An exposed isoleucine, set among glutamates on a helix, marks the site on the target, a sulfotransferase domain-containing protein from Reichenbachiella sp. 5M10. The binder is a 123-residue nanobody. All structures and binding effects described here are computed, not measured.

Target sequence: MKKTRKHKKKTFVIGLNKTGTTTIEHALNEFGFVLGDQVIAQRLTDQLLKSKTILRLYCLTGEAFQDVPFSLPDFYKTLDSLYPDSKFILSIRDNPDQWFKSLVSFHSKLWGNGHTPSYHQLKELNWIRRGYALRILQKSYGEKLYDSTTYKEVYERHIEEVTNHFKNAPEKLLIINVSERDSYKQLCDFLGEVPLRETFKWKNKTSNTTAWQKHR

Starting nanobody sequence: QVQLVESGGGLVQAGGSLRLSCAASGADLIAYVVTWFRQAPGKEREFVAAVWMIDGRTTYLPSVKGRFTISRDNAKNTVYLQMSSLKPEDTAVYYCGGRRIPSSKDESSYRYWGQGTQVTVSS

Modelled complex:
Amino acid sequence: MKKTRKHKKKTFVIGLNKTGTTTIEHALNEFGFVLGDQVIAQRLTDQLLKSKTILRLYCLTGEAFQDVPFSLPDFYKTLDSLYPDSKFILSIRDNPDQWFKSLVSFHSKLWGNGHTPSYHQLKELNWIRRGYALRILQKSYGEKLYDSTTYKEVYERHIEEVTNHFKNAPEKLLIINVSERDSYKQLCDFLGEVPLRETFKWKNKTSNTTAWQKHR
Amino acid sequence: QVQLVESGGGLVQAGGSLRLSCAASGADLIAYVVTWFRQAPGKEREFVAAVWMIDGRTTYLPSVKGRFTISRDNAKNTVYLQMSSLKPEDTAVYYCGGRRIPSSKDESSYRYWGQGTQVTVSS
Repeated sequence: MKKTRKHKKKTFVIGLNKTGTTTIEHALNEFGFVLGDQVIAQRLTDQLLKSKTILRLYCLTGEAFQDVPFSLPDFYKTLDSLYPDSKFILSIRDNPDQWFKSLVSFHSKLWGNGHTPSYHQLKELNWIRRGYALRILQKSYGEKLYDSTTYKEVYERHIEEVTNHFKNAPEKLLIINVSERDSYKQLCDFLGEVPLRETFKWKNKTSNTTAWQKHR
Repeated sequence: QVQLVESGGGLVQAGGSLRLSCAASGADLIAYVVTWFRQAPGKEREFVAAVWMIDGRTTYLPSVKGRFTISRDNAKNTVYLQMSSLKPEDTAVYYCGGRRIPSSKDESSYRYWGQGTQVTVSS
């Protein structure tokens, strides 16, 4: 029963930002998963990364989790250790170039006034807390902000390392590109859910950016 | 550093069956999609079937779906193409290639290629 699994079995969306995690989140909500509060998770990022006790207490409030800190490289190892019976969803794009362009485009609209955000713009940005976006980008991708080579290397490495981590338990991992025709069915089969429709409801969204801004 | 070697080709009568193998050496392909292509004389290389090494999901060229089955054995680092109900138009050199997840599905994204194995289907 879903109620009994709330404390032990979780679903973690561990794809990097701009890999379709919002589309997956909406589908999880539609299936009735209790979603973790993402604003709280982002406010608690440092504590969740450092303290297993705080992480366990936060995860008691939900069944499925996505975005920071769950989307950060390497954190899935801690999550798998704490919740070994859980399922992991690695969302991806068509290729690293497409992903990187999408990331830069999105951040330019949100934080860069139509241009790639500068160090100073990110340092002074008071979103979640002052400098939070800068800190997360540097933690995820290193000091060279929006460096195409470095960002794509992190993206590729994340996918390779996740795949290797689950190679002896592949049933715990779904690698999914939400823009592919069969992806909704793949998610339903992975979760053991009956499909409600043929494809993702939010597959062709642009309004999700506006909703994302309101909650952050 | 990865080598792919195809085997199992040959001459077969129409309606017959063959099993192709693509054996990998040098590295683990768990994070790869392994794909069979074919090329008939004077024609461009054509996608036939693909398998994701991590979870076994598959994709097929529509004209071979139901007749061909792709599978993998991760312990042997090997991919198979079981071909049934063969037709003369299936005559081609069959190649296996490997691409990383995630990469473009274009042929240019394939990092490793085998040398090919000839399949000839007589009428």

Numbering is sequential along each chain and follows no antibody scheme. Each design is made from, and compared with, the baseline, meaning the best design up to that point.

The first design combines R to I at position 57 in CDR2 with K to G at position 105 in CDR3. Binder R57 hydrogen-bonds to target Q186 and the backbone of target I175, while binder K105 forms a salt bridge with target E180. The pair is classed as affinity-reducing in the prediction. No reliable bound arrangement emerges. Neither new side chain can make those polar contacts, a plausible cause, although the two effects cannot be separated.

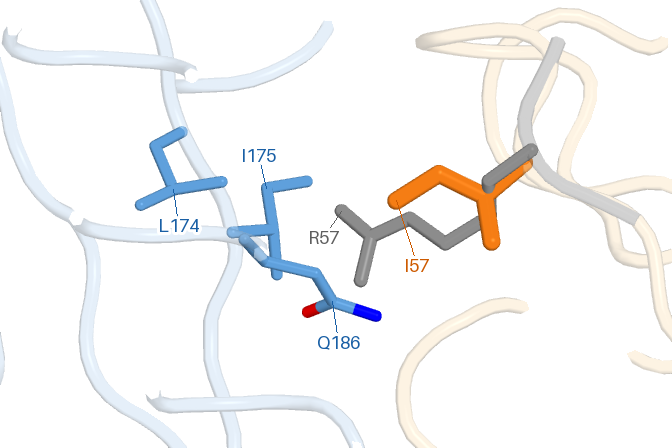
R to I at position 57, overlaid on the baseline pose near target L174, I175 and Q186, with the old side chain gray, the new one orange and target residues blue. Dashes in these pictures mark polar contacts in a single prediction; some don't hold up in repeat predictions, and the text doesn't count them.

The next design carries D to G at position 28 in CDR1 and I to W at position 101 in CDR3. Binder D28 grazes target K167, and binder I101 rests on target I159, the helix isoleucine. The predicted verdict is a loss, and the nanobody's placement becomes uncertain. An indole may be too bulky for this hydrophobic patch, or glycine may loosen CDR1 while removing a charge complementary to the lysine.

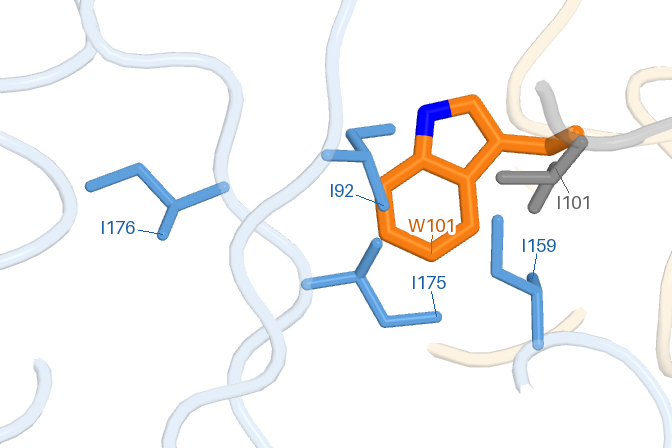
I to W at position 101, overlaid on the baseline pose near target I92, I159, I175 and I176.

D to Y at position 28 is then paired with R to L at position 57, altering the light contact with target K167 and the hydrogen bonds to target I175 and Q186. As modelled, the pair appears to impair binding, and no well-defined complex results. Loss of the arginine's hydrogen-bond donors is again a candidate explanation, though loss of the aspartate could also contribute.

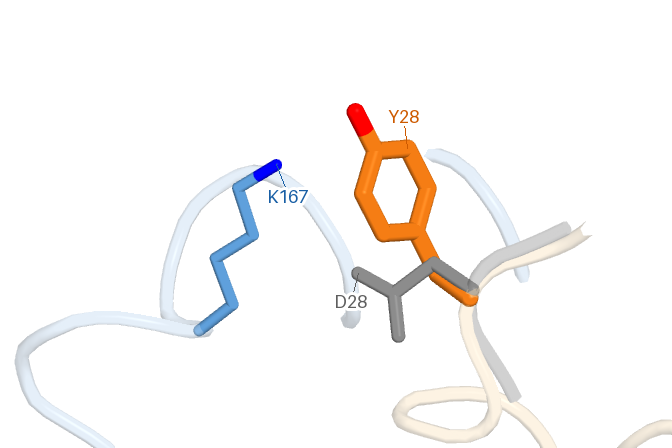
D to Y at position 28, overlaid on the baseline pose beside target K167.

W to Y at position 52 changes a CDR2 residue that lies against target I175. Under this replacement, predicted binding is worse. The tyrosine's contacts cannot be assigned with confidence. In this baseline, its smaller, more polar ring probably covers the target isoleucine less well than the indole does.

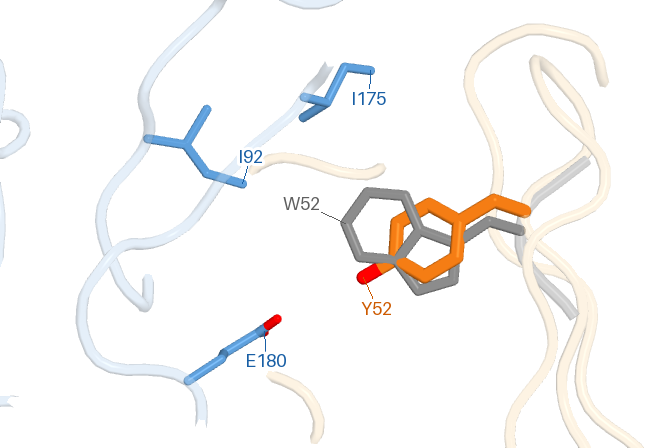
W to Y at position 52, with target I92, I175 and E180.

S to G at position 109 changes a CDR3 residue that has no persistent contact with the target. The computed classification is strongly affinity-enhancing, and this design becomes the baseline. The glycine makes no persistent contact either, but the interface shifts elsewhere. Binder I54 gains packing against target K167, binder R100 adds a salt bridge with target E156, and binder S104 hydrogen-bonds to target N95, while binder I30 leaves target T163. Glycine permits backbone angles that serine disfavors, so it may let CDR3 settle more closely onto the site.

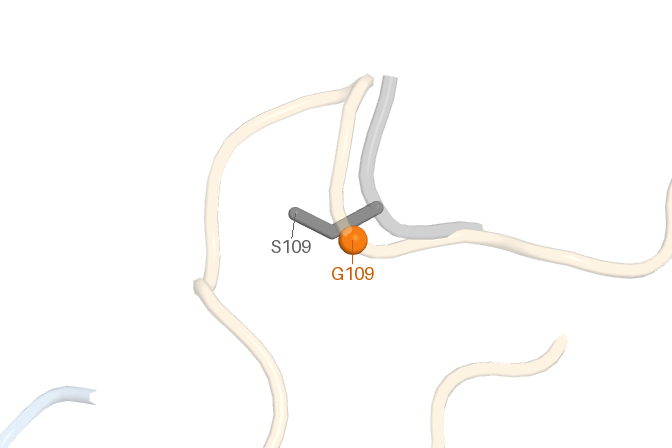
S to G at position 109, with no target residue near enough to be drawn.

With G109 carried forward, I to A at position 101 shortens a side chain that now touches both target I159 and I175. The verdict is a large predicted loss, with no dependable pose. A methyl group probably cannot span the two target isoleucines. The earlier tryptophan design is also consistent with a need for a medium-sized aliphatic residue here.

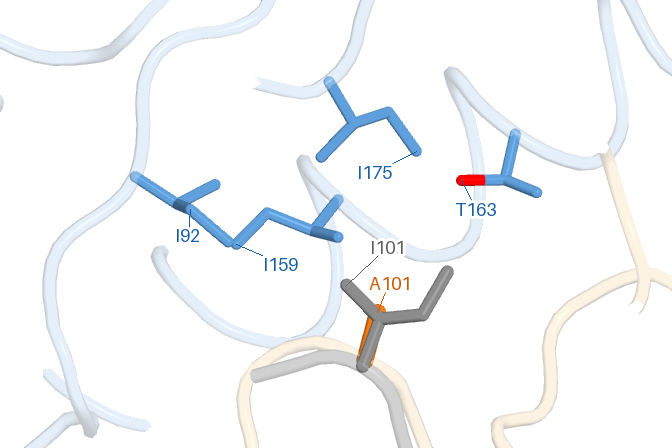
I to A at position 101, with target I92, I159, T163 and I175.

Another design joins I to K at position 30 in CDR1 with I to E at position 54 in CDR2. Binder I30 leans on target K167, and binder I54 nestles among target T163, K167 and P170. In the model, the combination appears to impair binding severely, and the new contacts are unresolved. Both isoleucines probably meet the hydrocarbon stem of the target lysine, where charged groups would be costly to bury. Binder K30 could also repel that lysine.

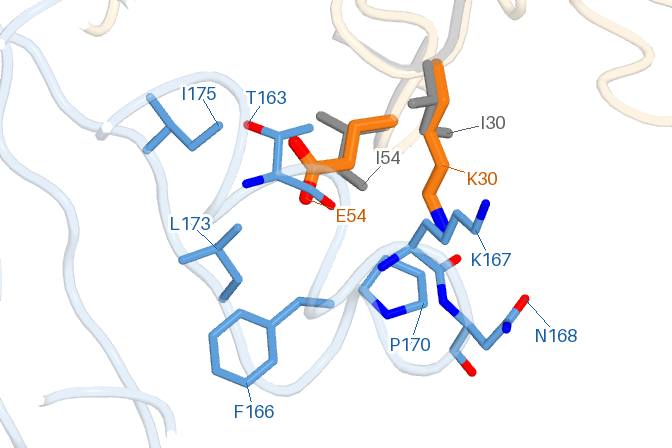
I to E at position 54 and I to K at position 30, overlaid on the baseline pose near target T163, F166, K167 and P170.

I to V at position 30 comes next, together with D to N at position 55 in CDR2. Binder I30 contacts target K167, whereas binder D55 has no regular partner on the target. With these replacements, computed binding is better, and both enter the baseline. Binder V30 keeps the contact with target K167, and binder N55 brushes target P170. Binder R57 trades its hydrogen bond to the target I175 backbone for a salt bridge with target E180. Removing a negative charge may suit this acidic site, but the smaller valine could equally be responsible.

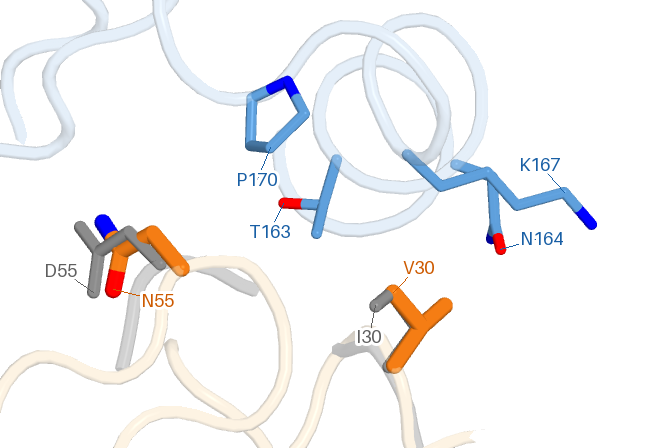
I to V at position 30 and D to N at position 55, with target T163, N164, K167 and P170.

A to N at position 31 alters a CDR1 residue whose methyl group sits against target E160 and T163. The replacement is predicted to be strongly affinity-reducing, and the complex is poorly defined. The alanine lies close to the helix, which probably leaves little room for a larger, polar amide.

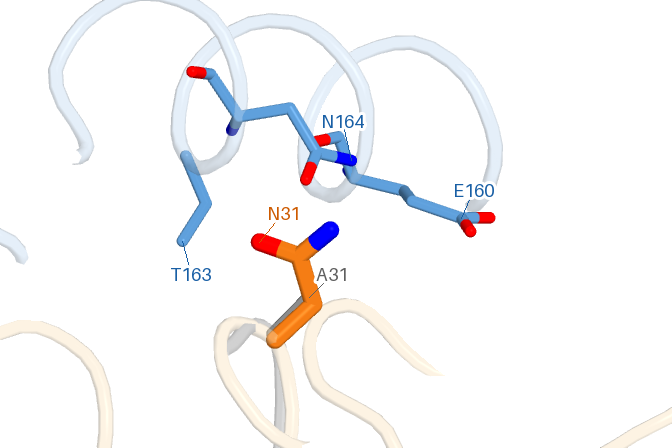
A to N at position 31, overlaid on the baseline pose near target E160, T163 and N164.

A to T at position 31 is combined with S to P at position 104 in CDR3. The alanine contacts target E160 and T163, and the serine hydrogen-bonds to target N95. The computed verdict is a large loss, without a trustworthy bound geometry. A branched threonine may crowd the helix, as proposed for asparagine. However, proline removes a hydroxyl and constrains the loop, so either replacement could account for the result.

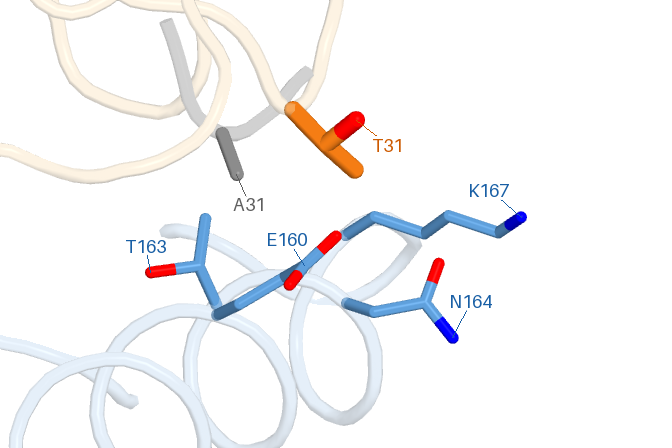
A to T at position 31, with target E160, T163, N164 and K167.

The following design has W to F at position 52 and S to G at position 104, changing the residues that meet target I175 and N95, respectively. It appears to weaken modelled binding greatly, and the nanobody cannot be placed reliably. Reduced aromatic surface, a missing hydrogen bond and a more mobile CDR3 are all possible contributors.

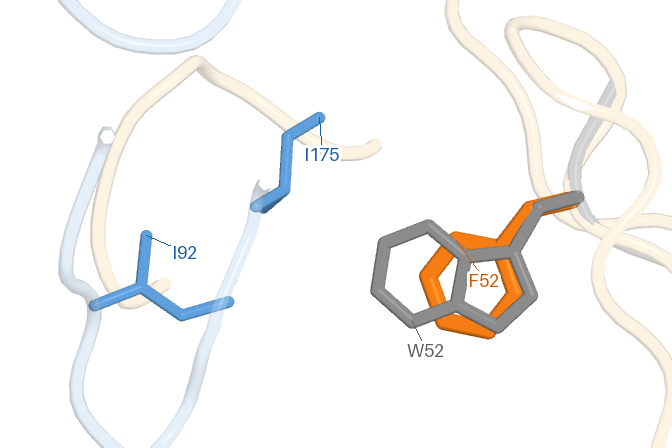
W to F at position 52, overlaid on the baseline pose near target I92 and I175.

V to I at position 30 is tested with R to L at position 57. Binder V30 touches target K167, and binder R57 pairs with target E180. Under these replacements, binding is expected to be far worse, and no clear pose is found. Isoleucine is accommodated at position 30 in earlier baselines, whereas every design lacking R57 fares poorly. This points toward the lost arginine, although it is never replaced alone.

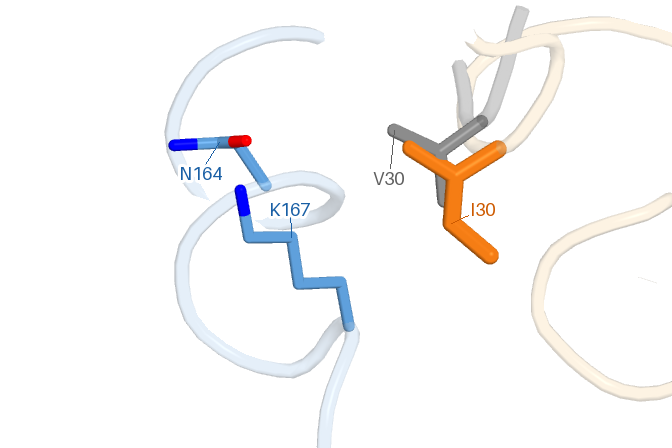
V to I at position 30, with target N164 and K167.

I to L at position 54 moves a methyl branch on the side chain lodged among target T163, K167 and P170. The prediction classes it as strongly affinity-reducing. The leucine's contacts remain undetermined. Because the two residues are equal in size and similar in hydrophobicity, the result suggests that shape matters, either for fitting the target or for holding the CDR2 conformation.

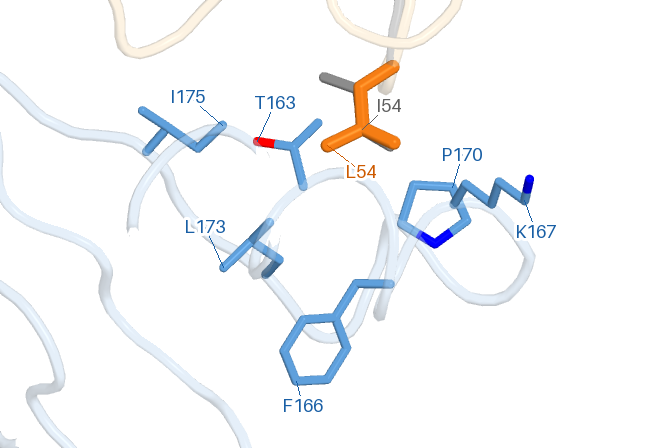
I to L at position 54, overlaid on the baseline pose near target T163, F166, K167 and P170.

P to A at position 102 replaces a CDR3 ring that lies along target Y155, E156 and I159. The predicted verdict is a gain, and A102 joins the baseline. The alanine retains target E156 and I159 but no longer reaches Y155. The salt bridge from binder R100 to target E156 also disappears, as does the hydrogen bond from binder S104 to target N95. These contacts do not explain the gain, which might reflect release of the proline's backbone constraint.

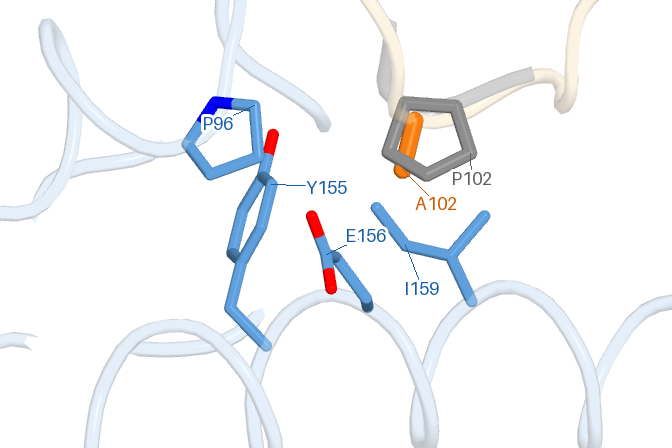
P to A at position 102, with target P96, Y155, E156 and I159.

K to R at position 105 changes the basic residue that forms a salt bridge with target E180. The replacement appears to leave modelled binding essentially unaffected, and the baseline keeps the lysine. Binder R105 pairs with target D94 instead, so one salt bridge is probably exchanged for another of similar value.

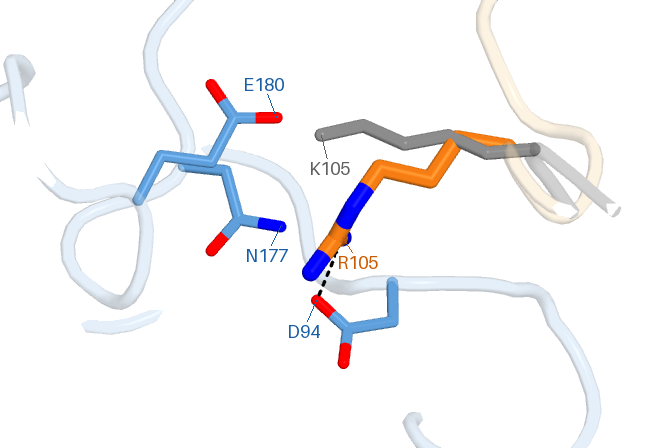
K to R at position 105, with target D94, N177 and E180.

W to Y at position 52 is paired with S to A at position 103 in CDR3. In this baseline, binder W52 has no sustained target contact, and binder S103 only skims target D94, N95 and P96. Under the pair, predicted binding is about the same, and neither replacement is kept. Binder A103 skims the same residues, binder Y52 just reaches target E180, and binder R57 loses a salt bridge with target D182. Tyrosine may be tolerated now, unlike before, because the tryptophan no longer rests steadily on target I175, though compensation by A103 cannot be excluded.

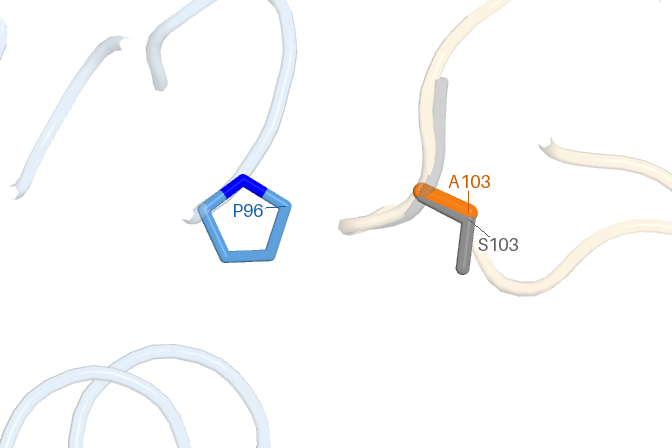
S to A at position 103, with target P96.

The best design overall carries I to V at position 30, D to N at position 55, P to A at position 102 and S to G at position 109. Its interface is confidently modelled, and its predicted binding is far better than that of the starting nanobody.

Final sequence: QVQLVESGGGLVQAGGSLRLSCAASGADLVAYVVTWFRQAPGKEREFVAAVWMINGRTTYLPSVKGRFTISRDNAKNTVYLQMSSLKPEDTAVYYCGGRRIASSKDESGYRYWGQGTQVTVSS

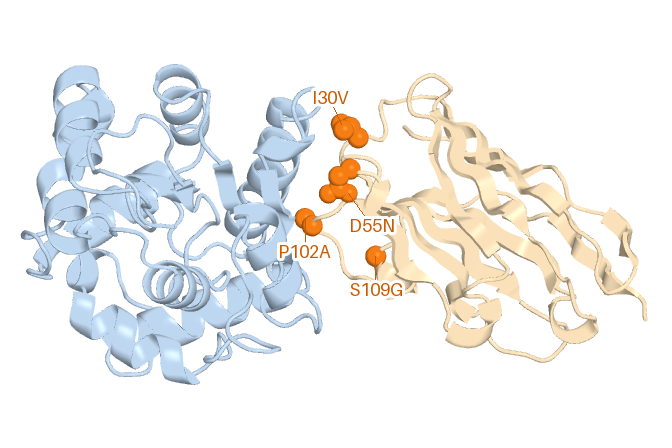
The whole final complex, with the target pale blue, the binder pale orange and the side chains that differ from the start as orange spheres.

The predictions favor a closely fitted aliphatic center bordered by complementary charges. Binder I101 spans target I159 and I175, and binder I54 supplies a β-branched shape against target T163, K167 and P170. Alanine suits binder positions 31 and 102, which lie against the helix, and valine at position 30 covers target K167. At the border, binder R57 pairs with target E180 and D182, binder R100 with target E160, and binder D28 with target K167, while either lysine or arginine at position 105 finds a target acid. Away from the contact surface, glycine is strongly favored at position 109, probably through its effect on CDR3 conformation.

The predictions disfavor shortening binder I101, changing the branching of I54 and enlarging A31. Paired replacements also argue, less directly, against a bulky aromatic at position 101, charges at positions 30 and 54, and an aliphatic residue in place of R57. Tryptophan remains the safer choice at position 52 wherever it rests on target I175.